An arginine, long-armed and positively charged, stood on a helical stretch of our target, among leucines, isoleucines and glutamines. That target was a histidine kinase, or possibly one domain of it, from unclassified Caldilineaceae, and our binder was a nanobody.

The target sequence: MDRDQLIARKERVQREILLLQRQISSANMNPAGNSAKRQKKQIRGLEAKLERLMAEEGDLRIQIDKAPVEED

The starting nanobody: QVQLQESGGGLVQAGGSLRLSCAASGTIIRPISAGWYRQAPGKEREFVAAISVTGPEVYADSVKGRFTISRDNAKNTVYLQMNSLKPEDTAVYYCAVFGFAAYPFRLYEYWGQGTQVTVSS

Predicted complex (target, then binder):
Amino acid sequence: MDRDQLIARKERVQREILLLQRQISSANMNPAGNSAKRQKKQIRGLEAKLERLMAEEGDLRIQIDKAPVEED
Amino acid sequence: QVQLQESGGGLVQAGGSLRLSCAASGTIIRPISAGWYRQAPGKEREFVAAISVTGPEVYADSVKGRFTISRDNAKNTVYLQMNSLKPEDTAVYYCAVFGFAAYPFRLYEYWGQGTQVTVSS
């Protein structure tokens, strides 16, 4: 990937992280009558996805910082 | 808030070694990655090495094989072992930590104040 493609992907991942964090917050506050077991499973799934996205964002940052900047 | 303190810089002869340390203190945060950057006089800051929570260590080509990044989670400290130092390695070395804060949700980056490394021929 060139540097601009890496930056664009990092920005998309950052937006997904933001949205996912809001989803987790909403799930924690929702008293919707779902069983405590189902809610707990849902939240763990969302948290696992969040962890993967955060790791991807960190790896993209490293790749961007390693990539040479071509300037005249 | 997180504070980063670098140490271990100094003056060393070419071929010598130094070990830089970066200790993090303050409010517990969720770091994703940490790294070392350097800036020589008249040049832009450049990447040296980084370590993430999931990936292998990554190095700039100019330091690969000579520098090793490592982490001690118990001490909340990141290290840069610099061997076979060259005059071209002379720079101010900065530690950086990247991660996520919760409520409000935001991405963060923290930087140390830097430590001078001078390699004489």

Every structure and outcome you will hear about was predicted by a model, and none was measured. Numbering ran sequentially along each chain, with no antibody scheme. In each round a script mutated the best binder so far, which I will call the reference. Our first reference, the starting nanobody, had no dependable pose on the target.

Round one brought A50P+Y103G, and if tested, that pair should have come out behind the reference. It put a rigid proline in CDR2 and removed an aromatic ring from CDR3. Neither version docked convincingly, so contacts could not explain the difference.

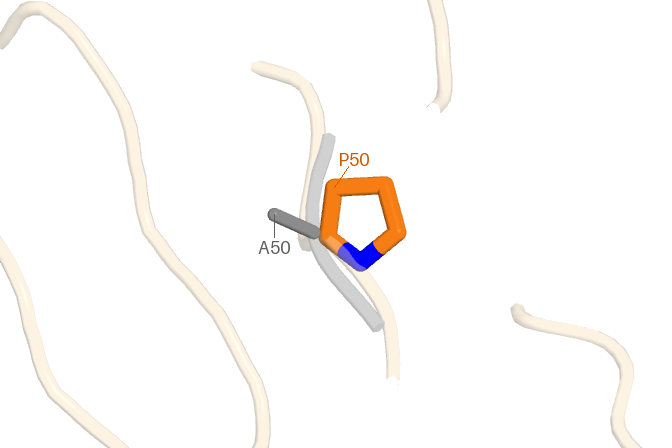
A50P, with the old binder laid onto the new pose and no target residue near enough to draw; close-ups show old side chains gray, new ones orange and target residues blue. Here and below, any dashes link polar atoms that lie close in one sampled model; the text goes by what most predictions agree on, which may be fewer bonds.

Had the binder taken on I32L in round two, the predicted result would have been a loss of binding. This CDR1 mutation only moved a branch in a greasy side chain, and again we had no reliable pose to interpret.

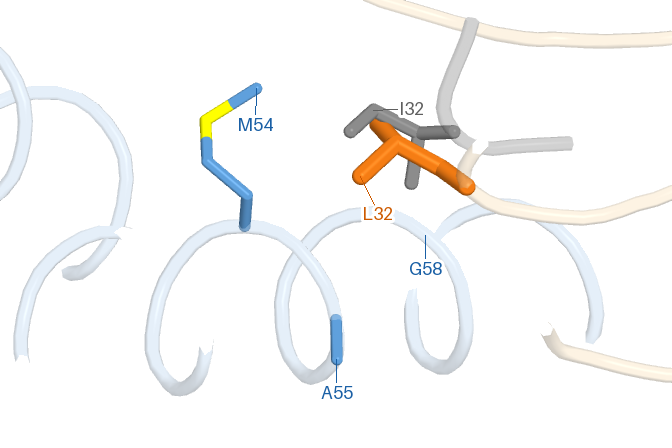
I32L, with target residues M54, A55 and G58.

With L107F+E109D in round three, there was reason to expect stronger binding. A credible pose now appeared. In CDR3, F107 lay against the target's Q14, I17 and E57, while D109 formed a salt bridge with that arginine, R61. A broad ring and a shorter acid plausibly fitted the helical surface, although we could not divide the credit. Both went into the new reference.

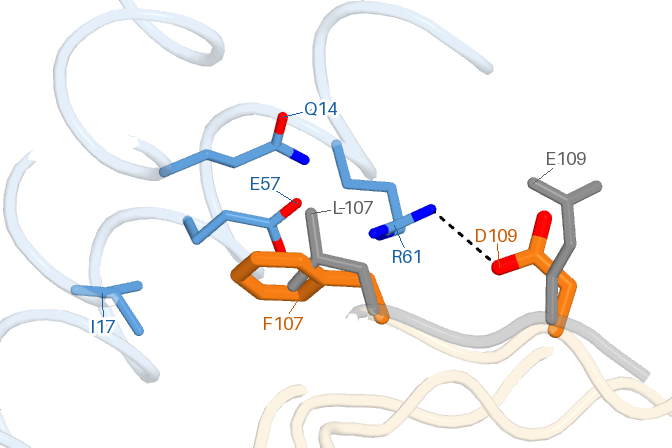
L107F+E109D, with target residues Q14, I17, E57 and R61.

In round four, P31L+A50E made for a far worse predicted binder. P31 in CDR1 had only grazed the target's M54, and A50 had rested on its I62. The variant lost its pose. Perhaps a charge was unwelcome beside isoleucine, or perhaps the loop needed its proline.

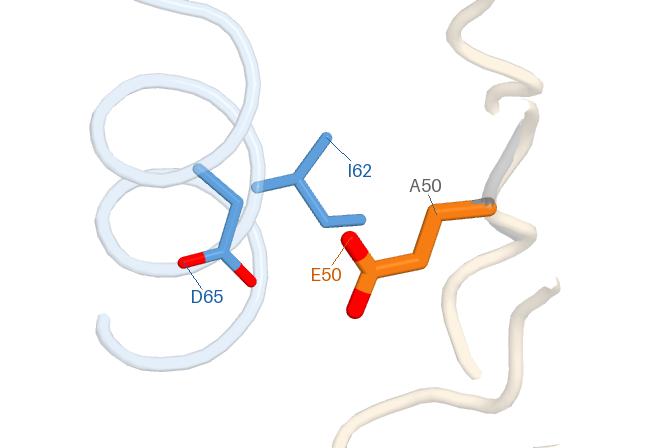
A50E laid onto the earlier pose, with target residues I62 and D65.

F100Y, in round five, should have finished behind the reference in a test. F100 in CDR3 had nestled against the target's I17, L18 and Q21, and tyrosine gave no trustworthy pose. I would infer that this largely nonpolar spot accommodated a hydroxyl poorly.

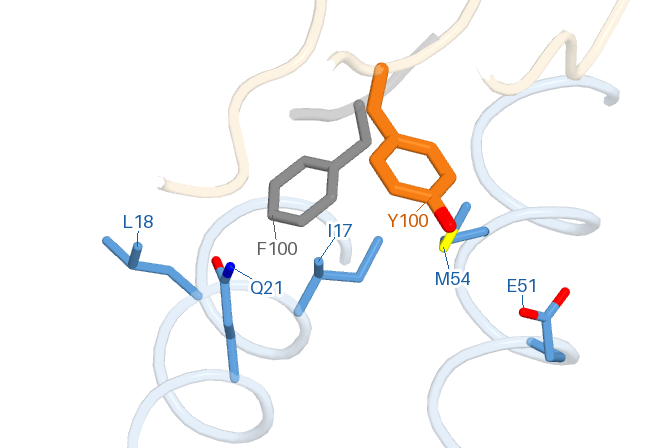
F100Y, with target residues I17, L18, Q21, E51 and M54.

Had we adopted I32N+F107T in round six, the model foresaw a loss of binding. I32 had leaned on the target's M54 and E57, and F107 on its Q14, I17 and E57. Both became more polar, and the pose grew uncertain, probably for want of hydrophobic surface at one position or both.

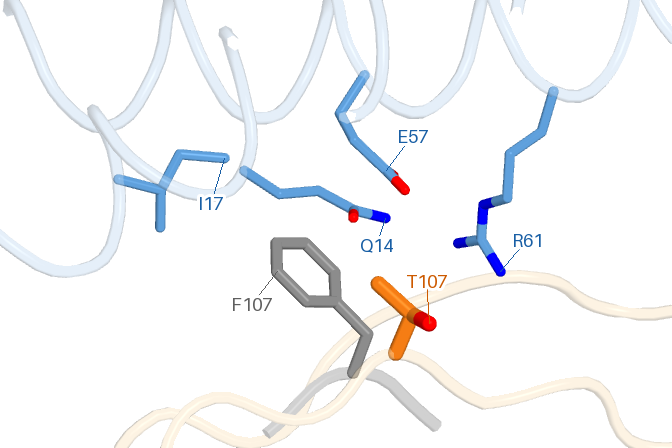
F107T, with target residues Q14, I17, E57 and R61.

Round seven tried F100N, and we had reason to expect weaker binding. A small amide replaced the ring that had covered the target's I17, L18 and Q21, and no firm pose remained. Like tyrosine, it suggested that polarity sat badly here.

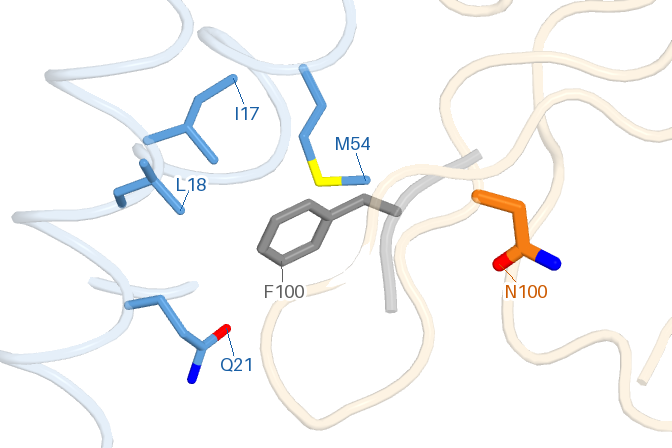
F100N laid onto the earlier pose, with target residues I17, L18, Q21 and M54.

S52I+D109G, in round eight, made for a poorer binder in the prediction. S52 in CDR2 had just brushed the target's D59 and I62, while D109 had paired with its R61. The variant did not settle into place. Losing the acid was an obvious suspect, but the bulkier isoleucine could also have contributed.

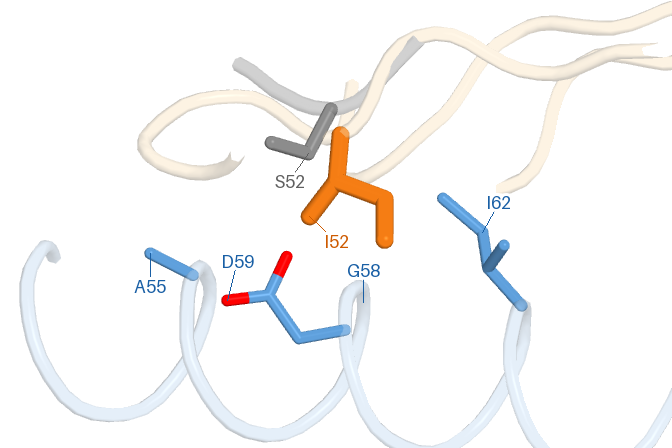
S52I laid onto the earlier pose, with target residues A55, G58, D59 and I62.

If we had tested round nine's F107Y, it should have trailed the reference. Phenylalanine had fitted against the target's Q14, I17 and E57, whereas tyrosine left the docking in doubt. The ring was still there, so its added hydroxyl presumably lacked room or a partner.

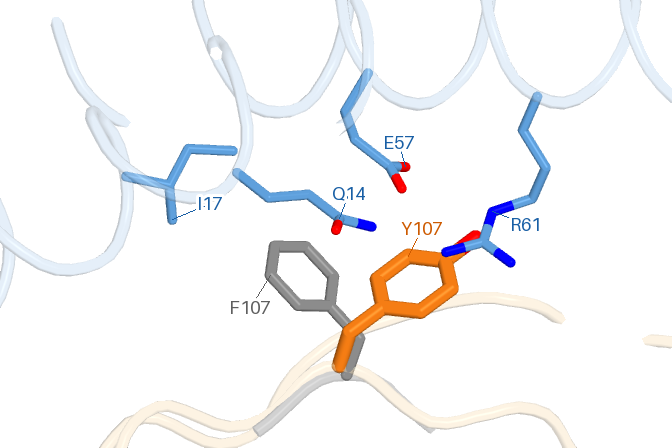
F107Y, with target residues Q14, I17, E57 and R61.

Were F98V+F105Y built in, as in round ten, the expected result was a drop in binding. In CDR3, F98 had lain along the target's R61, and F105 against its Q21. No convincing pose survived. Aromatic rings often pair well with arginine, which valine cannot imitate, but neither mutation was tried alone.

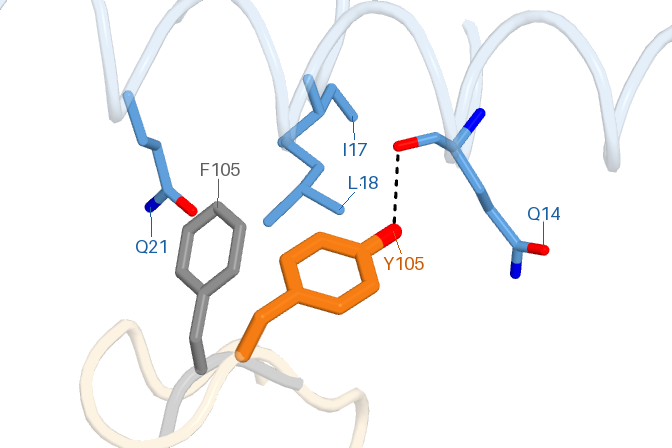
F105Y, with target residues Q14, I17, L18 and Q21.

For S33Y in round eleven, the calculations pointed to weaker binding. This CDR1 serine had sat at the edge of contact with the target's R61 and I62. Tyrosine yielded no clear pose, perhaps because the gap was too narrow for a ring.

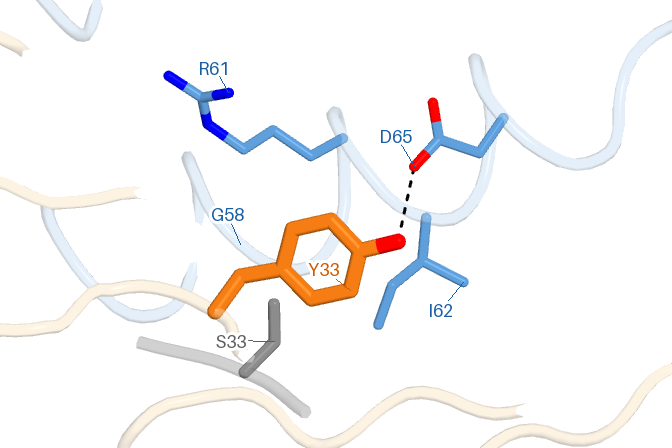
S33Y, with target residues G58, R61, I62 and D65.

In round twelve, D109Y made for a much worse computed binder. The aspartate had bridged to the target's R61, and the neutral tyrosine gave no dependable pose. This time the position changed alone, which strengthened the case for a negative charge opposite that arginine.

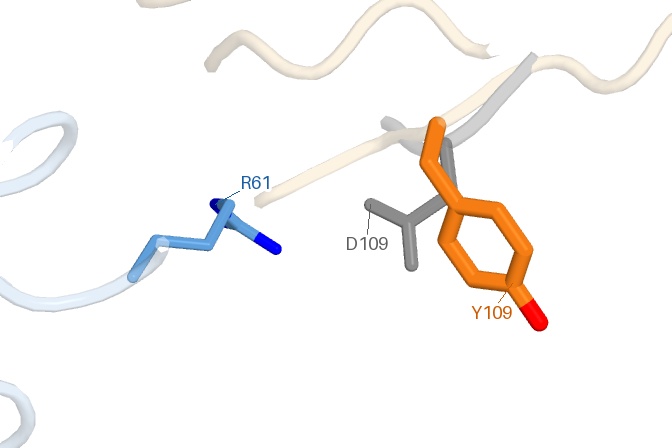
D109Y laid onto the earlier pose, with target residue R61.

Put to a test, S52G from round thirteen should have landed far behind the reference. The pose became unreliable, although the serine had scarcely reached the target's D59 and I62. Such light contact did not explain so large an effect; glycine may have loosened CDR2.

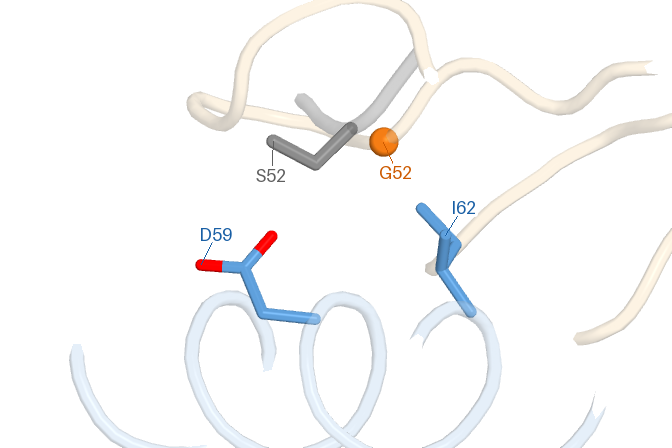
S52G, with target residues D59 and I62.

Had the binder accepted A50P by itself in round fourteen, the forecast was a heavy loss of binding. Alanine's methyl group had met the target's I62, and with proline the complex was no longer well defined. Proline restricts the backbone and removes its hydrogen bond donor, so it may have distorted this strand.

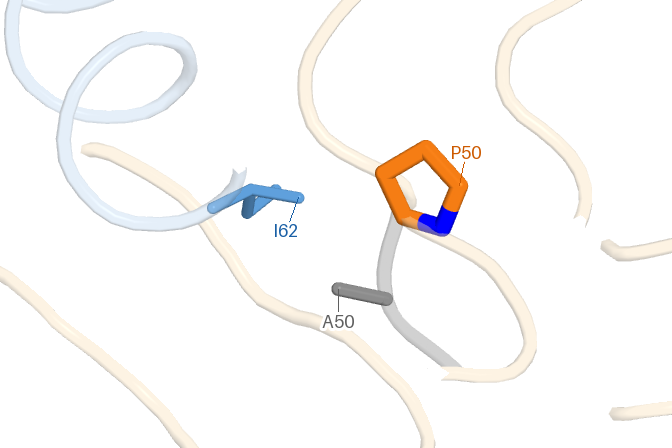
A50P, with target residue I62.

Round fifteen offered A101G, and there were grounds to expect stronger binding. Neither residue at this CDR3 position held a lasting contact with the target, but the neighbouring F100 now also reached the target's M54. Glycine's backbone freedom may have let that ring settle more fully. We carried G101 forward in the reference.

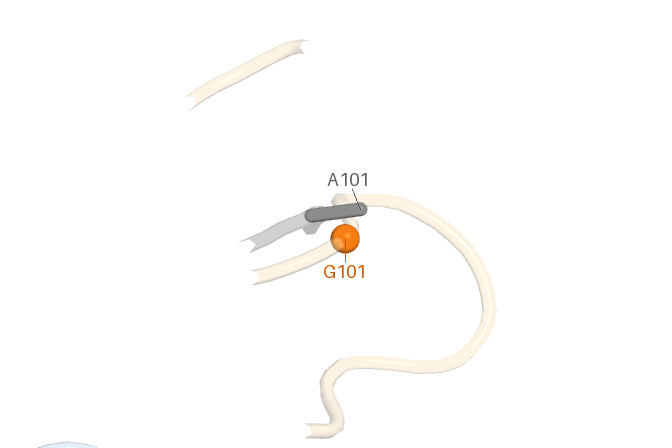
A101G, with no target residue near enough to draw.

In round sixteen, F105N+F107G made for a far poorer modelled binder. F105 had touched the target's Q21, and F107 its Q14, I17 and E57. With both rings gone, we had no secure pose. CDR3 had probably lost too much packing surface, though we could not apportion the effect.

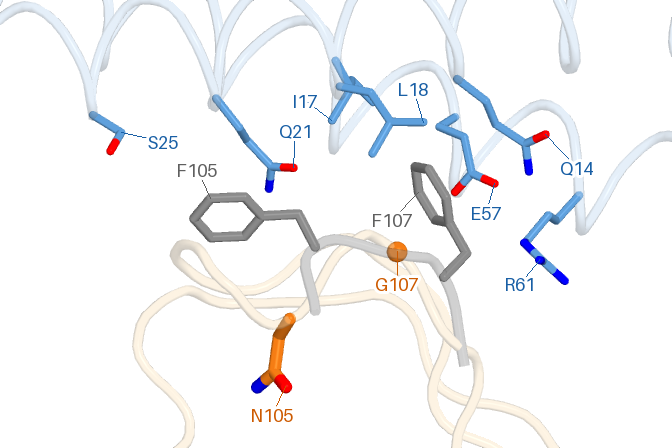
F105N+F107G, with target residues Q14, I17, L18, Q21, S25, E57 and R61.

If round seventeen's F105L had been tested, it should have come out far ahead of the reference. Where phenylalanine had met only the target's Q21, leucine also packed against its L18 and R22. Elsewhere, the binder's I32 picked up the target's E57, F100 gained L50, and F107 gained L18. The smaller, still hydrophobic side chain seemingly let the whole binder seat more closely. This became the reference.

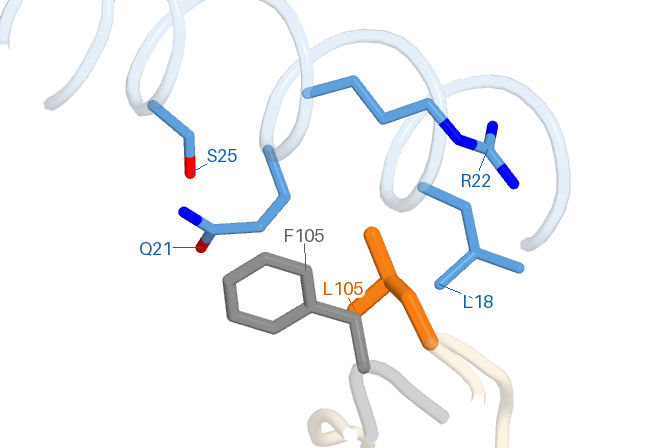
F105L, with target residues L18, Q21, R22 and S25.

Had the binder taken on F100S in round eighteen, the prediction was a steep loss of binding. By now F100 spanned the target's I17, L18, Q21, L50 and M54, and serine left no believable pose. It was presumably too small and polar for that patch, in keeping with the polar replacements before it.

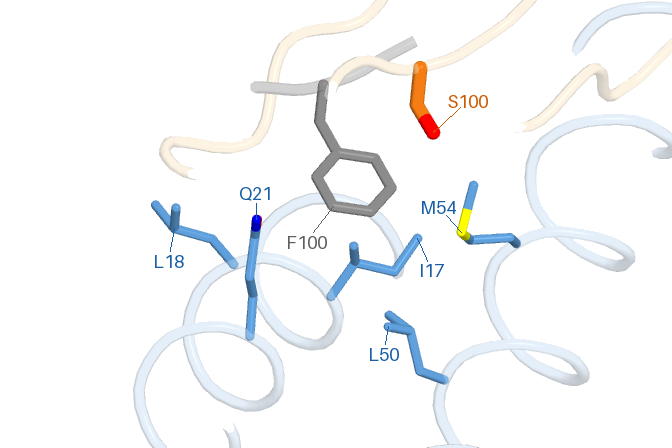
F100S, with target residues I17, L18, Q21, L50 and M54.

The best design overall was therefore the one from round seventeen, carrying A101G+F105L+L107F+E109D. It had a confidently modelled interface and was predicted to bind far better than the start.

Its sequence: QVQLQESGGGLVQAGGSLRLSCAASGTIIRPISAGWYRQAPGKEREFVAAISVTGPEVYADSVKGRFTISRDNAKNTVYLQMNSLKPEDTAVYYCAVFGFGAYPLRFYDYWGQGTQVTVSS

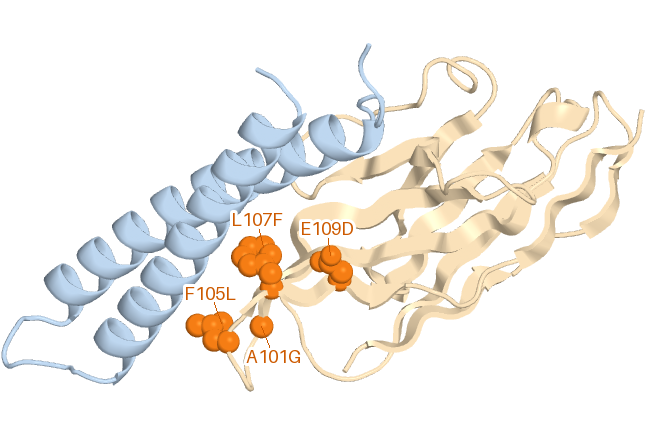
The whole final complex, with the target pale blue, the binder pale orange and the side chains that differ from the start as orange spheres.

So what did this target want? The predictions favored a hydrophobic CDR3 across its helices: phenylalanine at binder position 100 over the target's I17, L18, Q21, L50 and M54, leucine at 105 beside its L18, Q21 and R22, and phenylalanine at 107 against its Q14, I17, L18 and E57. They favored glycine at 101, apparently for flexibility, and an aspartate at 109 facing the target's R61, with the binder's F98 alongside.

Around that core, the binder's R30 and I32 rested on the target's M54, and its F47, A50 and V58 on the target's I62. The binder's Y37 hydrogen bonded to the target's D65, while the target's K66 made a backbone hydrogen bond with the binder's Y59 and a salt bridge with its D61. The binder's K64 brought a like charge close to that same lysine. Apart from I32 and A50, these supporting positions were never varied, so their preferences remained open.

As for what to avoid, the predictions went against polar groups at binder positions 100 and 107, even tyrosine's hydroxyl, and against giving up the acid at 109. They also favored keeping A50 over proline, S33 over tyrosine and S52 over glycine.